Nanobody substitutions at the RsfS interface

A phenylalanine on a surface loop marked the site on the target, the bacterial ribosomal silencing factor RsfS. Beside it ran strands carrying both hydrophobic and acidic side chains. All structures and binding outcomes here were computed rather than measured.

Target sequence: MEGAILARRIVDLLADRQAEDILLLDIGKVTLFADYFVIASAETTRQMRALCDALDSELAKDGITPYGREGEPDSGWILLDLGDVIVHIFAPDERNFYDLEGLYRAATPVVRIQ

Starting nanobody: QVQLQESGGGLVQAGGSLRLSCAASGRIGPNWVMGWFRKAPGKEREFVAAIRWSIPRIYYADSVKGRFAFSRDNAKNTVYLQMNSLKPEDTAVYYCVAMSILGLPYDPGDDLDYWGQGTQVTVSS

The predicted pose of the binder on its target:
């Protein structure tokens, strides 16, 4: 599945599962190593775990297995490496603290869903 | 914690070849990049080549495409840079780097990266 199509699929899956403040960034002109970030918030550790499980399940139906995963739900930051697309799920405090949106301010916002 | 040890630098005539090696001690995470930057006198550090550790996709700077070949040996936790058709402008200190994909290609001094001590490559005309 191509990067732009995959990125939009991830946005839809997160929105369907009630993730908050979903942001799709085109980072291709900021870094060589991926094309898109998808950034979303989960209010609780349970919701974060549920979102990760749902992503794994739905992506498996599309024949997609993540290349890697960093973080745990109780750490407040999960990173899923899908190759061209990197998914970030944050607890709200961690999202504000790490501020990936500020770090990648040269990137182009593509989609934002509250 | 990761420590990086470069080797293989030296003096070579233009048109010649060198092979750089970098052995990593410690664990490289699946969302990490391992590769090479270089620093020439009076210039900023420049990206050369890298691989994402979890994906067999190799990235090259335009200035070295077709001349340099990057490879790795997962069993030895080692990456290599085969440098062919060397030019005087390739003269630099070459640094092995292991970085989180969050930090690249941004600032080598960030907490998200590890750097070797560097190996000198000098290409005479």
């Amino acid at each position: 599945m191509e990067g732009a199509i995959l990125a939009r699929r991830i946005v839809d899956l997160l929105a369907d599962r009630q993730a908050e403040d979903i942001l799709l960034l085109d980072i291709g002109k900021v870094t060589l190593f991926a094309d898109y970030f998808v950034i979303a918030s989960a209010e609780t550790t349970r919701q974060m775990r549920a979102l990760c499980d749902a992503l794994d399940s739905e992506l498996a139906k599309d024949g997609i297995t993540p290349y890697g995963r960093e973080g745990e739900p109780d750490s407040g930051w999960i990173l899923l490496d899908l190759g061209d697309v990197i998914v970030h799920i944050f607890a709200p405090d961690e999202r504000n603290f790490y501020d990936l949106e500020g770090l990648y301010r040269a990137a182009t916002p593509v989609v934002r869903i509250q | 914690q990761v420590q990086l040890q470069e080797s293989g630098g030296g003096l070579v005539q233009a048109g010649g070849s060198l092979r750089l090696s970098c052995a990593a001690s410690g664990r490289i995470g699946p969302n990490w990049v391992m590769g090479w930057f270089r620093k020439a006198p009076g210039k900023e550090r420049e990206f050369v080549a890298a691989i994402r550790w979890s994906i067999p996709r190799i990235y090259y700077a335009d200035s070295v495409k077709g001349r340099f070949a990057f490879s790795r040996d997962n069993a030895k936790n080692t990456v290599y840079l085969q440098m062919n058709s060397l030019k005087p402008e390739d003269t630099a200190v070459y640094y092995c780097v292991a970085m989180s994909i969050l930090g690249l290609p941004y600032d080598p001094g960030d907490d998200l990266d590890y750097w070797g001590q560097g190996t000198q490559v000098t290409v005479s005309s």

Numbering is sequential along each chain, not by an antibody scheme. Initially, binder Phe47 and Tyr59 lay against that phenylalanine, target Phe33, while binder Arg52 and Arg57 formed salt bridges with target Asp81 and Asp84, respectively. Each step modified the best design so far, the incumbent.

Step 1. Binder Pro105, in CDR3 and without lasting target contact, was changed to Phe. Interaction with the target was predicted to be favoured, and the variant became the incumbent. The pose shifted, with the ring settling against target Phe33, Ala34, Phe37 and Ile86 and the backbone hydrogen bonding to target Tyr104. Covering this hydrophobic patch probably supplied the gain.

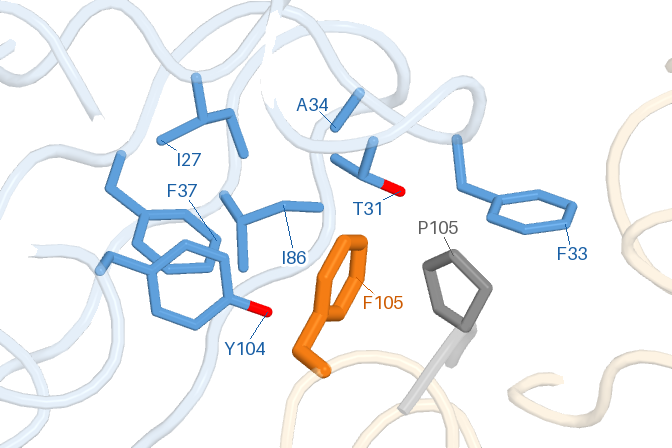
Pro105 to Phe near target Phe33, Phe37, Ile86 and Tyr104, with the old binder laid onto the new pose (old side chain gray, new orange, target residues blue). Each close-up shows one of several predicted models, with close polar atoms joined by dashes; only those that persist from model to model count as bonds in the text.

Step 2. Binder Ile101 to Glu and Phe105 to Leu replaced residues touching target Leu79 and the hydrophobic patch, respectively. This binder was predicted to engage far less tightly than the incumbent and was dropped. No reliable pose emerged. A carboxylate near target Asp81 and the loss of the ring could each have hurt.

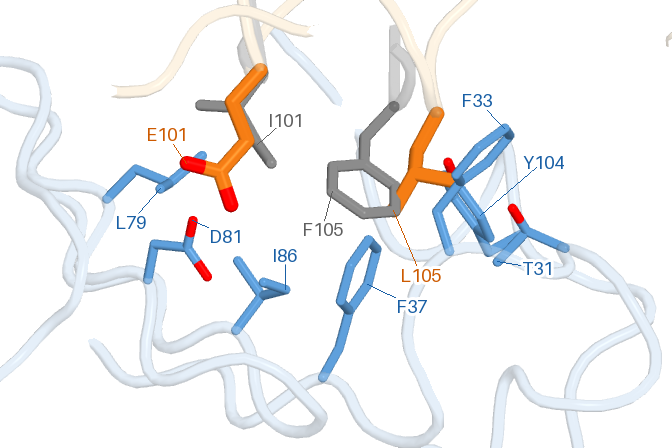
Ile101 to Glu and Phe105 to Leu, laid onto the earlier pose, near target Phe37, Leu79 and Asp81.

Step 3. Binder Ile101, against target Leu79, became Leu, and binder Leu102, against target Glu70 and Trp77, became Lys. Modelled engagement intensified greatly, and both were kept. Both backbones hydrogen bonded to target Glu70, as did binder Ser100. Leu101 touched target Leu79 and Asp81, while Lys102 lay along target Glu70, Trp77 and Leu79 and bonded to the Trp77 backbone. Lysine's long, amine-tipped chain plausibly suited this greasy yet acidic surface, though neither substitution was tested alone.

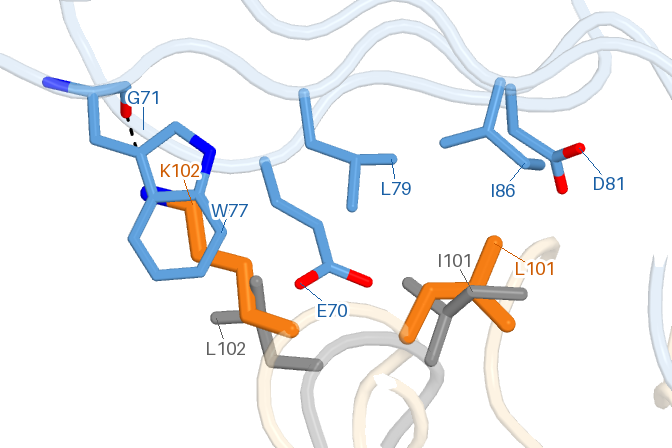
Ile101 to Leu and Leu102 to Lys beside target Glu70, Trp77, Leu79 and Asp81.

Step 4. Binder Lys102, along target Glu70 and Trp77, and binder Phe105, on the hydrophobic patch, both became Leu. Following this, the complex showed severely impaired predicted binding, and the incumbent stayed. Leu102 lacked the hydrogen bond to target Trp77, and Leu105 reached target Phe37 and Ile86 but not Phe33 or Ala34. Either loss may have mattered.

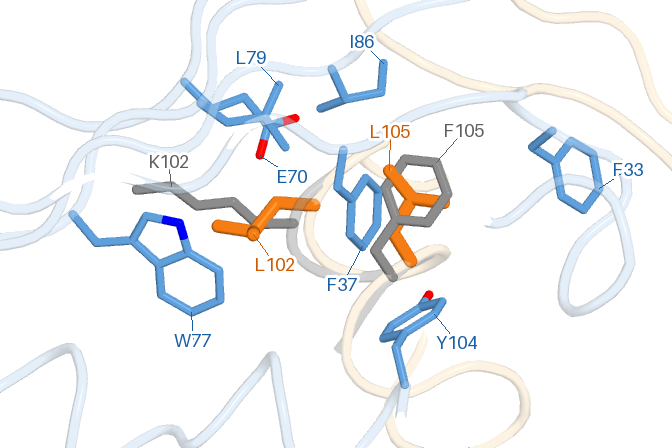
Lys102 to Leu and Phe105 to Leu with target Phe33, Phe37, Glu70 and Trp77.

Step 5. The binder received Tyr59 to Ile, Ser100 to Arg and Leu101 to Asn. Tyr59 had touched target Leu32 and Phe33; the other two had bonded to target Glu70, with Leu101 also covering target Leu79. This variant was expected to bind far less tightly and was set aside. Its pose was uncertain, but crowding by arginine or the loss of leucine's nonpolar surface were plausible causes.

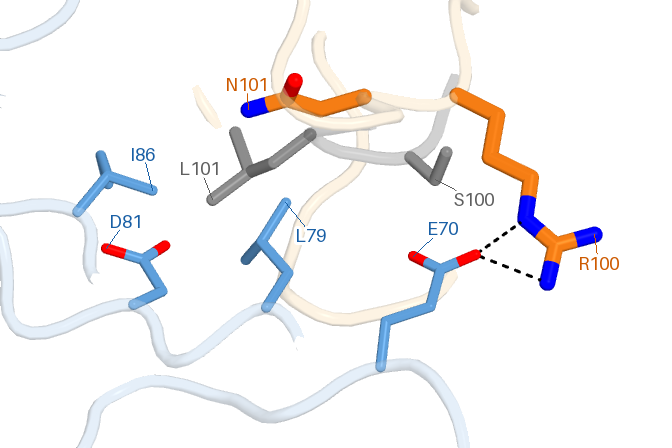
Ser100 to Arg and Leu101 to Asn near target Glu70, Leu79 and Asp81.

Step 6. The same binder residues, facing target Phe33, Glu70 and Leu79, changed differently: Tyr59 to Phe, Ser100 to Pro and Leu101 to Lys. This left a much weaker predicted binder, which was not kept. Again it could not be placed reliably. Every polar replacement at position 101 had now accompanied a large loss, suggesting a need for a hydrophobic residue, although proline might also have distorted the loop.

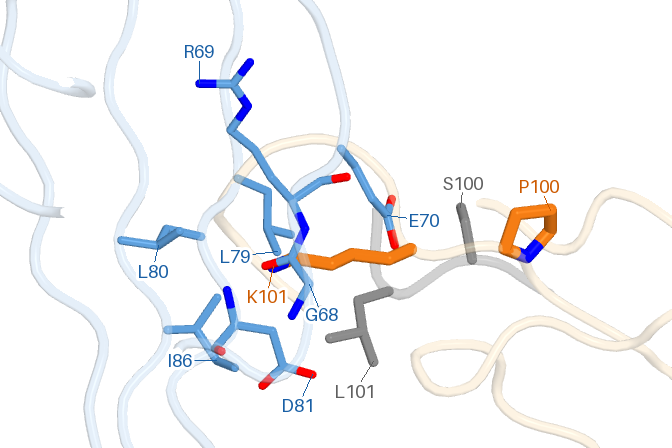
Ser100 to Pro and Leu101 to Lys, laid onto the earlier pose, near target Glu70, Leu79 and Asp81.

Step 7. Binder Lys102, hydrogen bonded to target Glu70 and Trp77, became Leu, and binder Leu104, against target Phe33, became Phe. Interaction was predicted to be strongly disfavoured, so the incumbent stood. Phe104 still met target Phe33, while Leu102 kept lysine's packing partners without its charge or its bond to target Trp77. Together with step 4, this pointed to the lysine without isolating it.

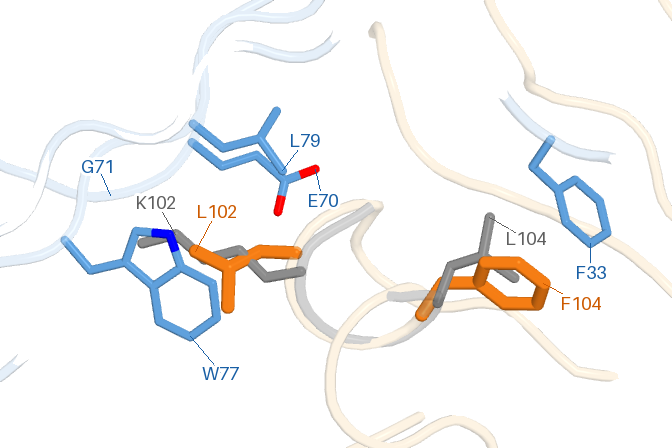
Lys102 to Leu and Leu104 to Phe with target Phe33, Glu70, Trp77 and Leu79.

Step 8. Binder Arg52 to Phe came with Ser100 to Asn. The arginine had paired with target Asp81 and bonded to the backbone of target Phe33 and Gly83; the serine had bonded to target Glu70. The binder bearing both was computed to engage far less tightly and was discarded. It adopted another pose, in which neither new residue held a contact. Losing arginine's polar network, which a phenyl ring cannot replace, was a likely cause.

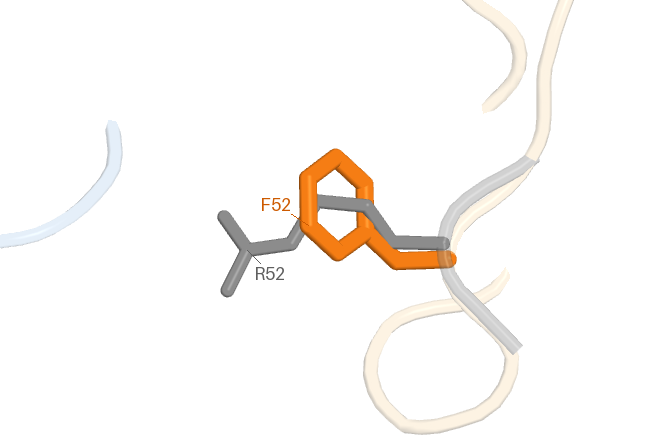
Arg52 to Phe, with the old binder laid onto the new pose and no target residue close enough to draw.

Step 9. The binder received Ser100 to Thr, Tyr106 to Phe and Asp107 to Gly. Ser100 had bonded to target Glu70, Tyr106 had rested on target Trp77, Tyr98 and Leu100, and Asp107 had no stable partner. Predicted engagement intensified, and all three were carried forward. Phe106 additionally reached target Leu103, Thr100 only grazed target Glu70, and Gly107 stayed free. A less polar ring may have suited this patch, or removing a negative charge may have helped near an acidic target.

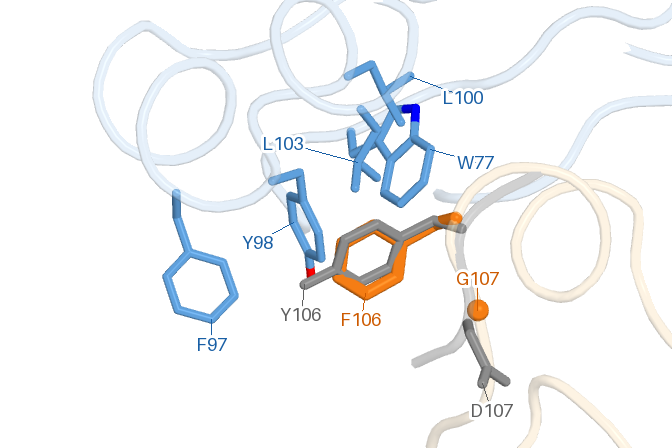
Tyr106 to Phe and Asp107 to Gly near target Trp77, Tyr98, Leu100 and Leu103.

Step 10. Binder Ser54, which brushed target Tyr67, became Ala, and binder Asp113, without a regular contact, became Gln. Afterwards the complex showed impaired modelled binding, and neither was retained. Ala54 packed against target Tyr67, but binder Phe105 lost touch with target Phe33 and Ala34, which perhaps outweighed that gain.

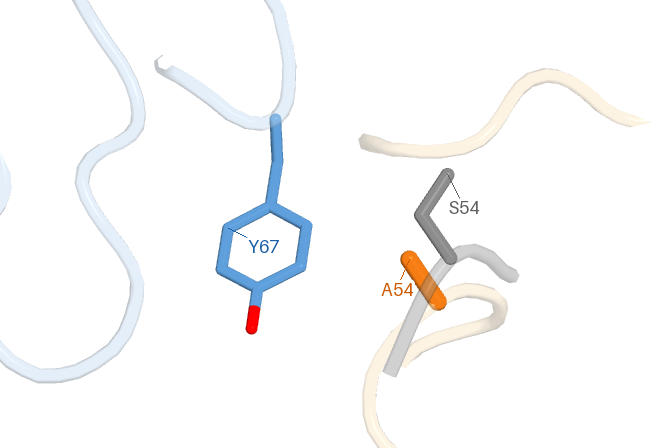
Ser54 to Ala beside target Tyr67.

Step 11. Binder Pro30, which grazed target Tyr67, and binder Tyr59, against target Leu32 and Phe33, both became Val. The variant was expected to bind less tightly than the incumbent and was passed over. Val30 met target Tyr67 and Val59 kept both partners, so the contacts offered no clear explanation.

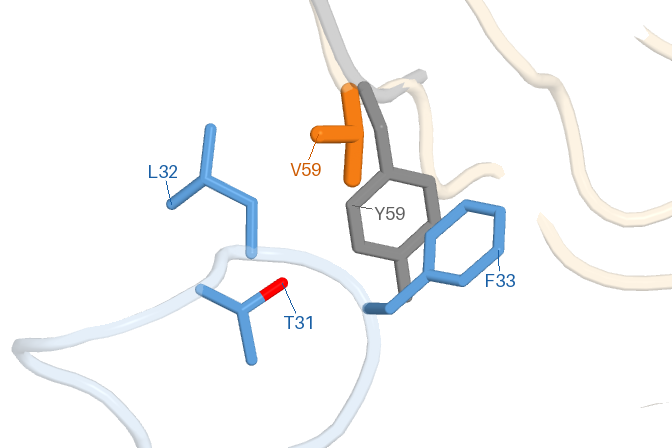
Tyr59 to Val near target Leu32 and Phe33, with the old binder laid onto the new pose.

Step 12. The binder received Trp53 to Leu, Ser54 to Ala and Gly103 to Val; of the old residues, only Ser54 had even brushed the target, at Tyr67. These left a roughly equal predicted binder, and the incumbent remained. Ala54 again met target Tyr67, while the others made no lasting contact. This hinted that the loss in step 10 owed more to Asp113 to Gln.

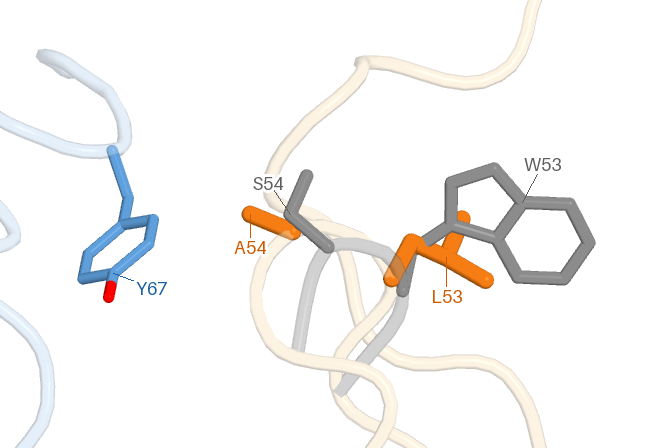
Trp53 to Leu and Ser54 to Ala with target Tyr67.

Step 13. Binder Ile55 to Val, Leu101 to Ile and Phe105 to Tyr altered contacts with target Tyr67, with target Leu79 and Asp81, and with the Phe37 patch, respectively. Interaction was predicted to be heavily disfavoured, and the variant was dropped. Most contacts survived: Ile101 traded target Asp81 for packing on Glu70, and Tyr105 added a bond to the backbone of target Phe33. Burying a hydroxyl or branching close to the backbone may have been costly, but the contacts did not explain so large a loss.

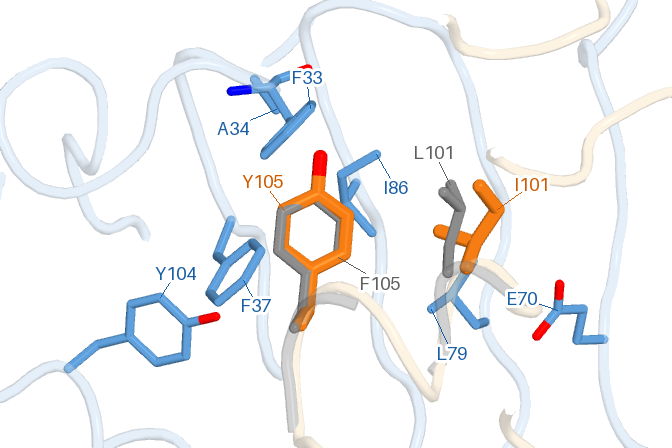
Leu101 to Ile and Phe105 to Tyr among target Phe33, Phe37, Glu70 and Leu79.

Step 14. Binder Asp110, which had no persistent target contact, became Gly. Computed engagement waned, and the aspartate stayed. Glycine made no contact either, so any cause was presumably indirect, perhaps a more flexible CDR3.

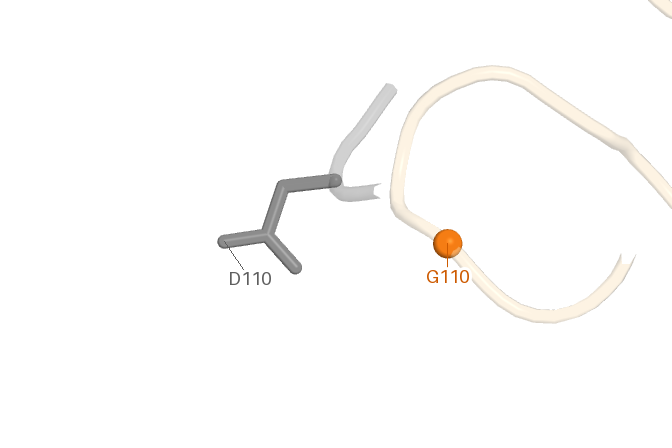
Asp110 to Gly, with no target residue near enough to draw.

Step 15. Binder Tyr59, against target Leu32 and Phe33, became Trp. The complex showed essentially unchanged predicted binding, and tyrosine was retained. Tryptophan met the same residues, suggesting room for a larger ring but no benefit from one.

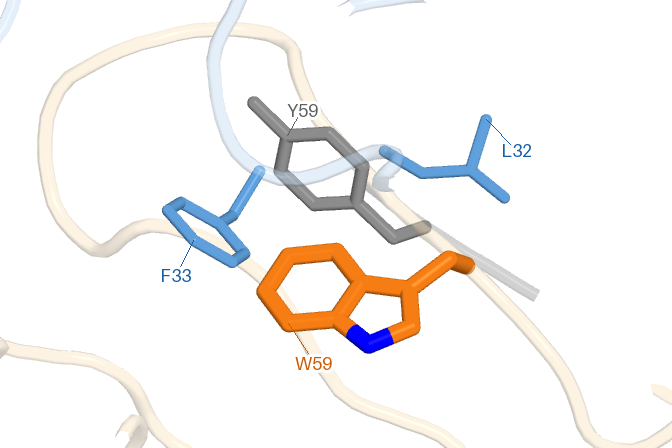
Tyr59 to Trp beside target Leu32 and Phe33.

Step 16. Binder Asn31, which touched target Tyr67, Gly68 and Asp81 and bonded to target Glu70, became Ser. Taken alone, this substitution was expected to give about the same affinity, and it was not adopted. Serine bonded instead to target Asp81 and the Gly68 backbone, apparently an even exchange.

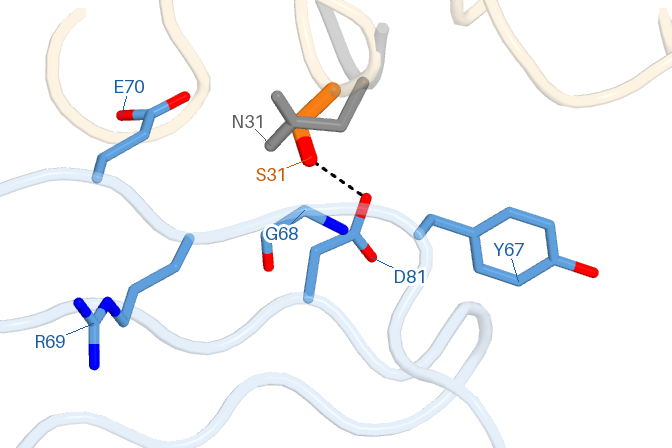
Asn31 to Ser near target Tyr67, Gly68, Glu70 and Asp81.

The best design overall came from step 9 and was predicted to bind far better than the start, with a confidently modelled interface. It carried Ser100 to Thr, Ile101 to Leu, Leu102 to Lys, Pro105 to Phe, Tyr106 to Phe and Asp107 to Gly, all in CDR3.

Final nanobody: QVQLQESGGGLVQAGGSLRLSCAASGRIGPNWVMGWFRKAPGKEREFVAAIRWSIPRIYYADSVKGRFAFSRDNAKNTVYLQMNSLKPEDTAVYYCVAMTLKGLFFGPGDDLDYWGQGTQVTVSS

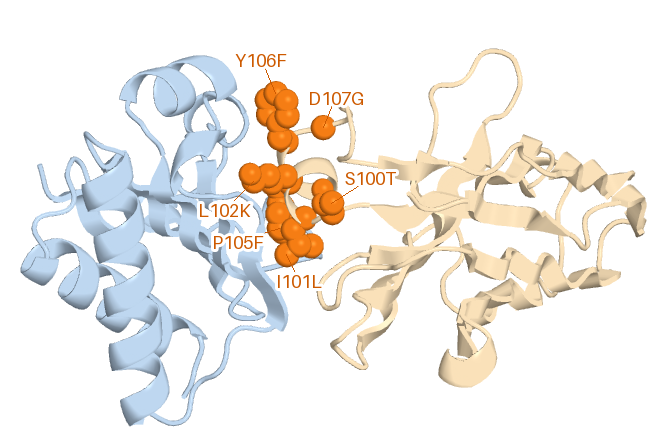
The final complex, with the target pale blue, the binder pale orange and side chains that differ from the start as orange spheres.

The predictions favoured a CDR3 that covered the target's hydrophobic patches while its backbone bonded to target Glu70. On the binder, that meant Phe105 against target Phe33, Phe37 and Ile86, Leu101 over target Leu79, Lys102 along target Glu70 and Trp77, and Phe106 against target Trp77, Tyr98 and the nearby leucines. Of these, only Phe105 was tested alone. Outside CDR3, the favoured designs kept binder Arg52 and Arg57 opposite the target's aspartates, and aromatic rings at binder positions 47 and 59 against target Leu32 and Phe33.

The predictions disfavoured binders with polar residues or isoleucine at 101, leucine at 102, leucine or tyrosine at 105, or phenylalanine at 52, although that evidence came from combined substitutions. They also favoured keeping binder Asp110, despite its lack of direct contact with the target.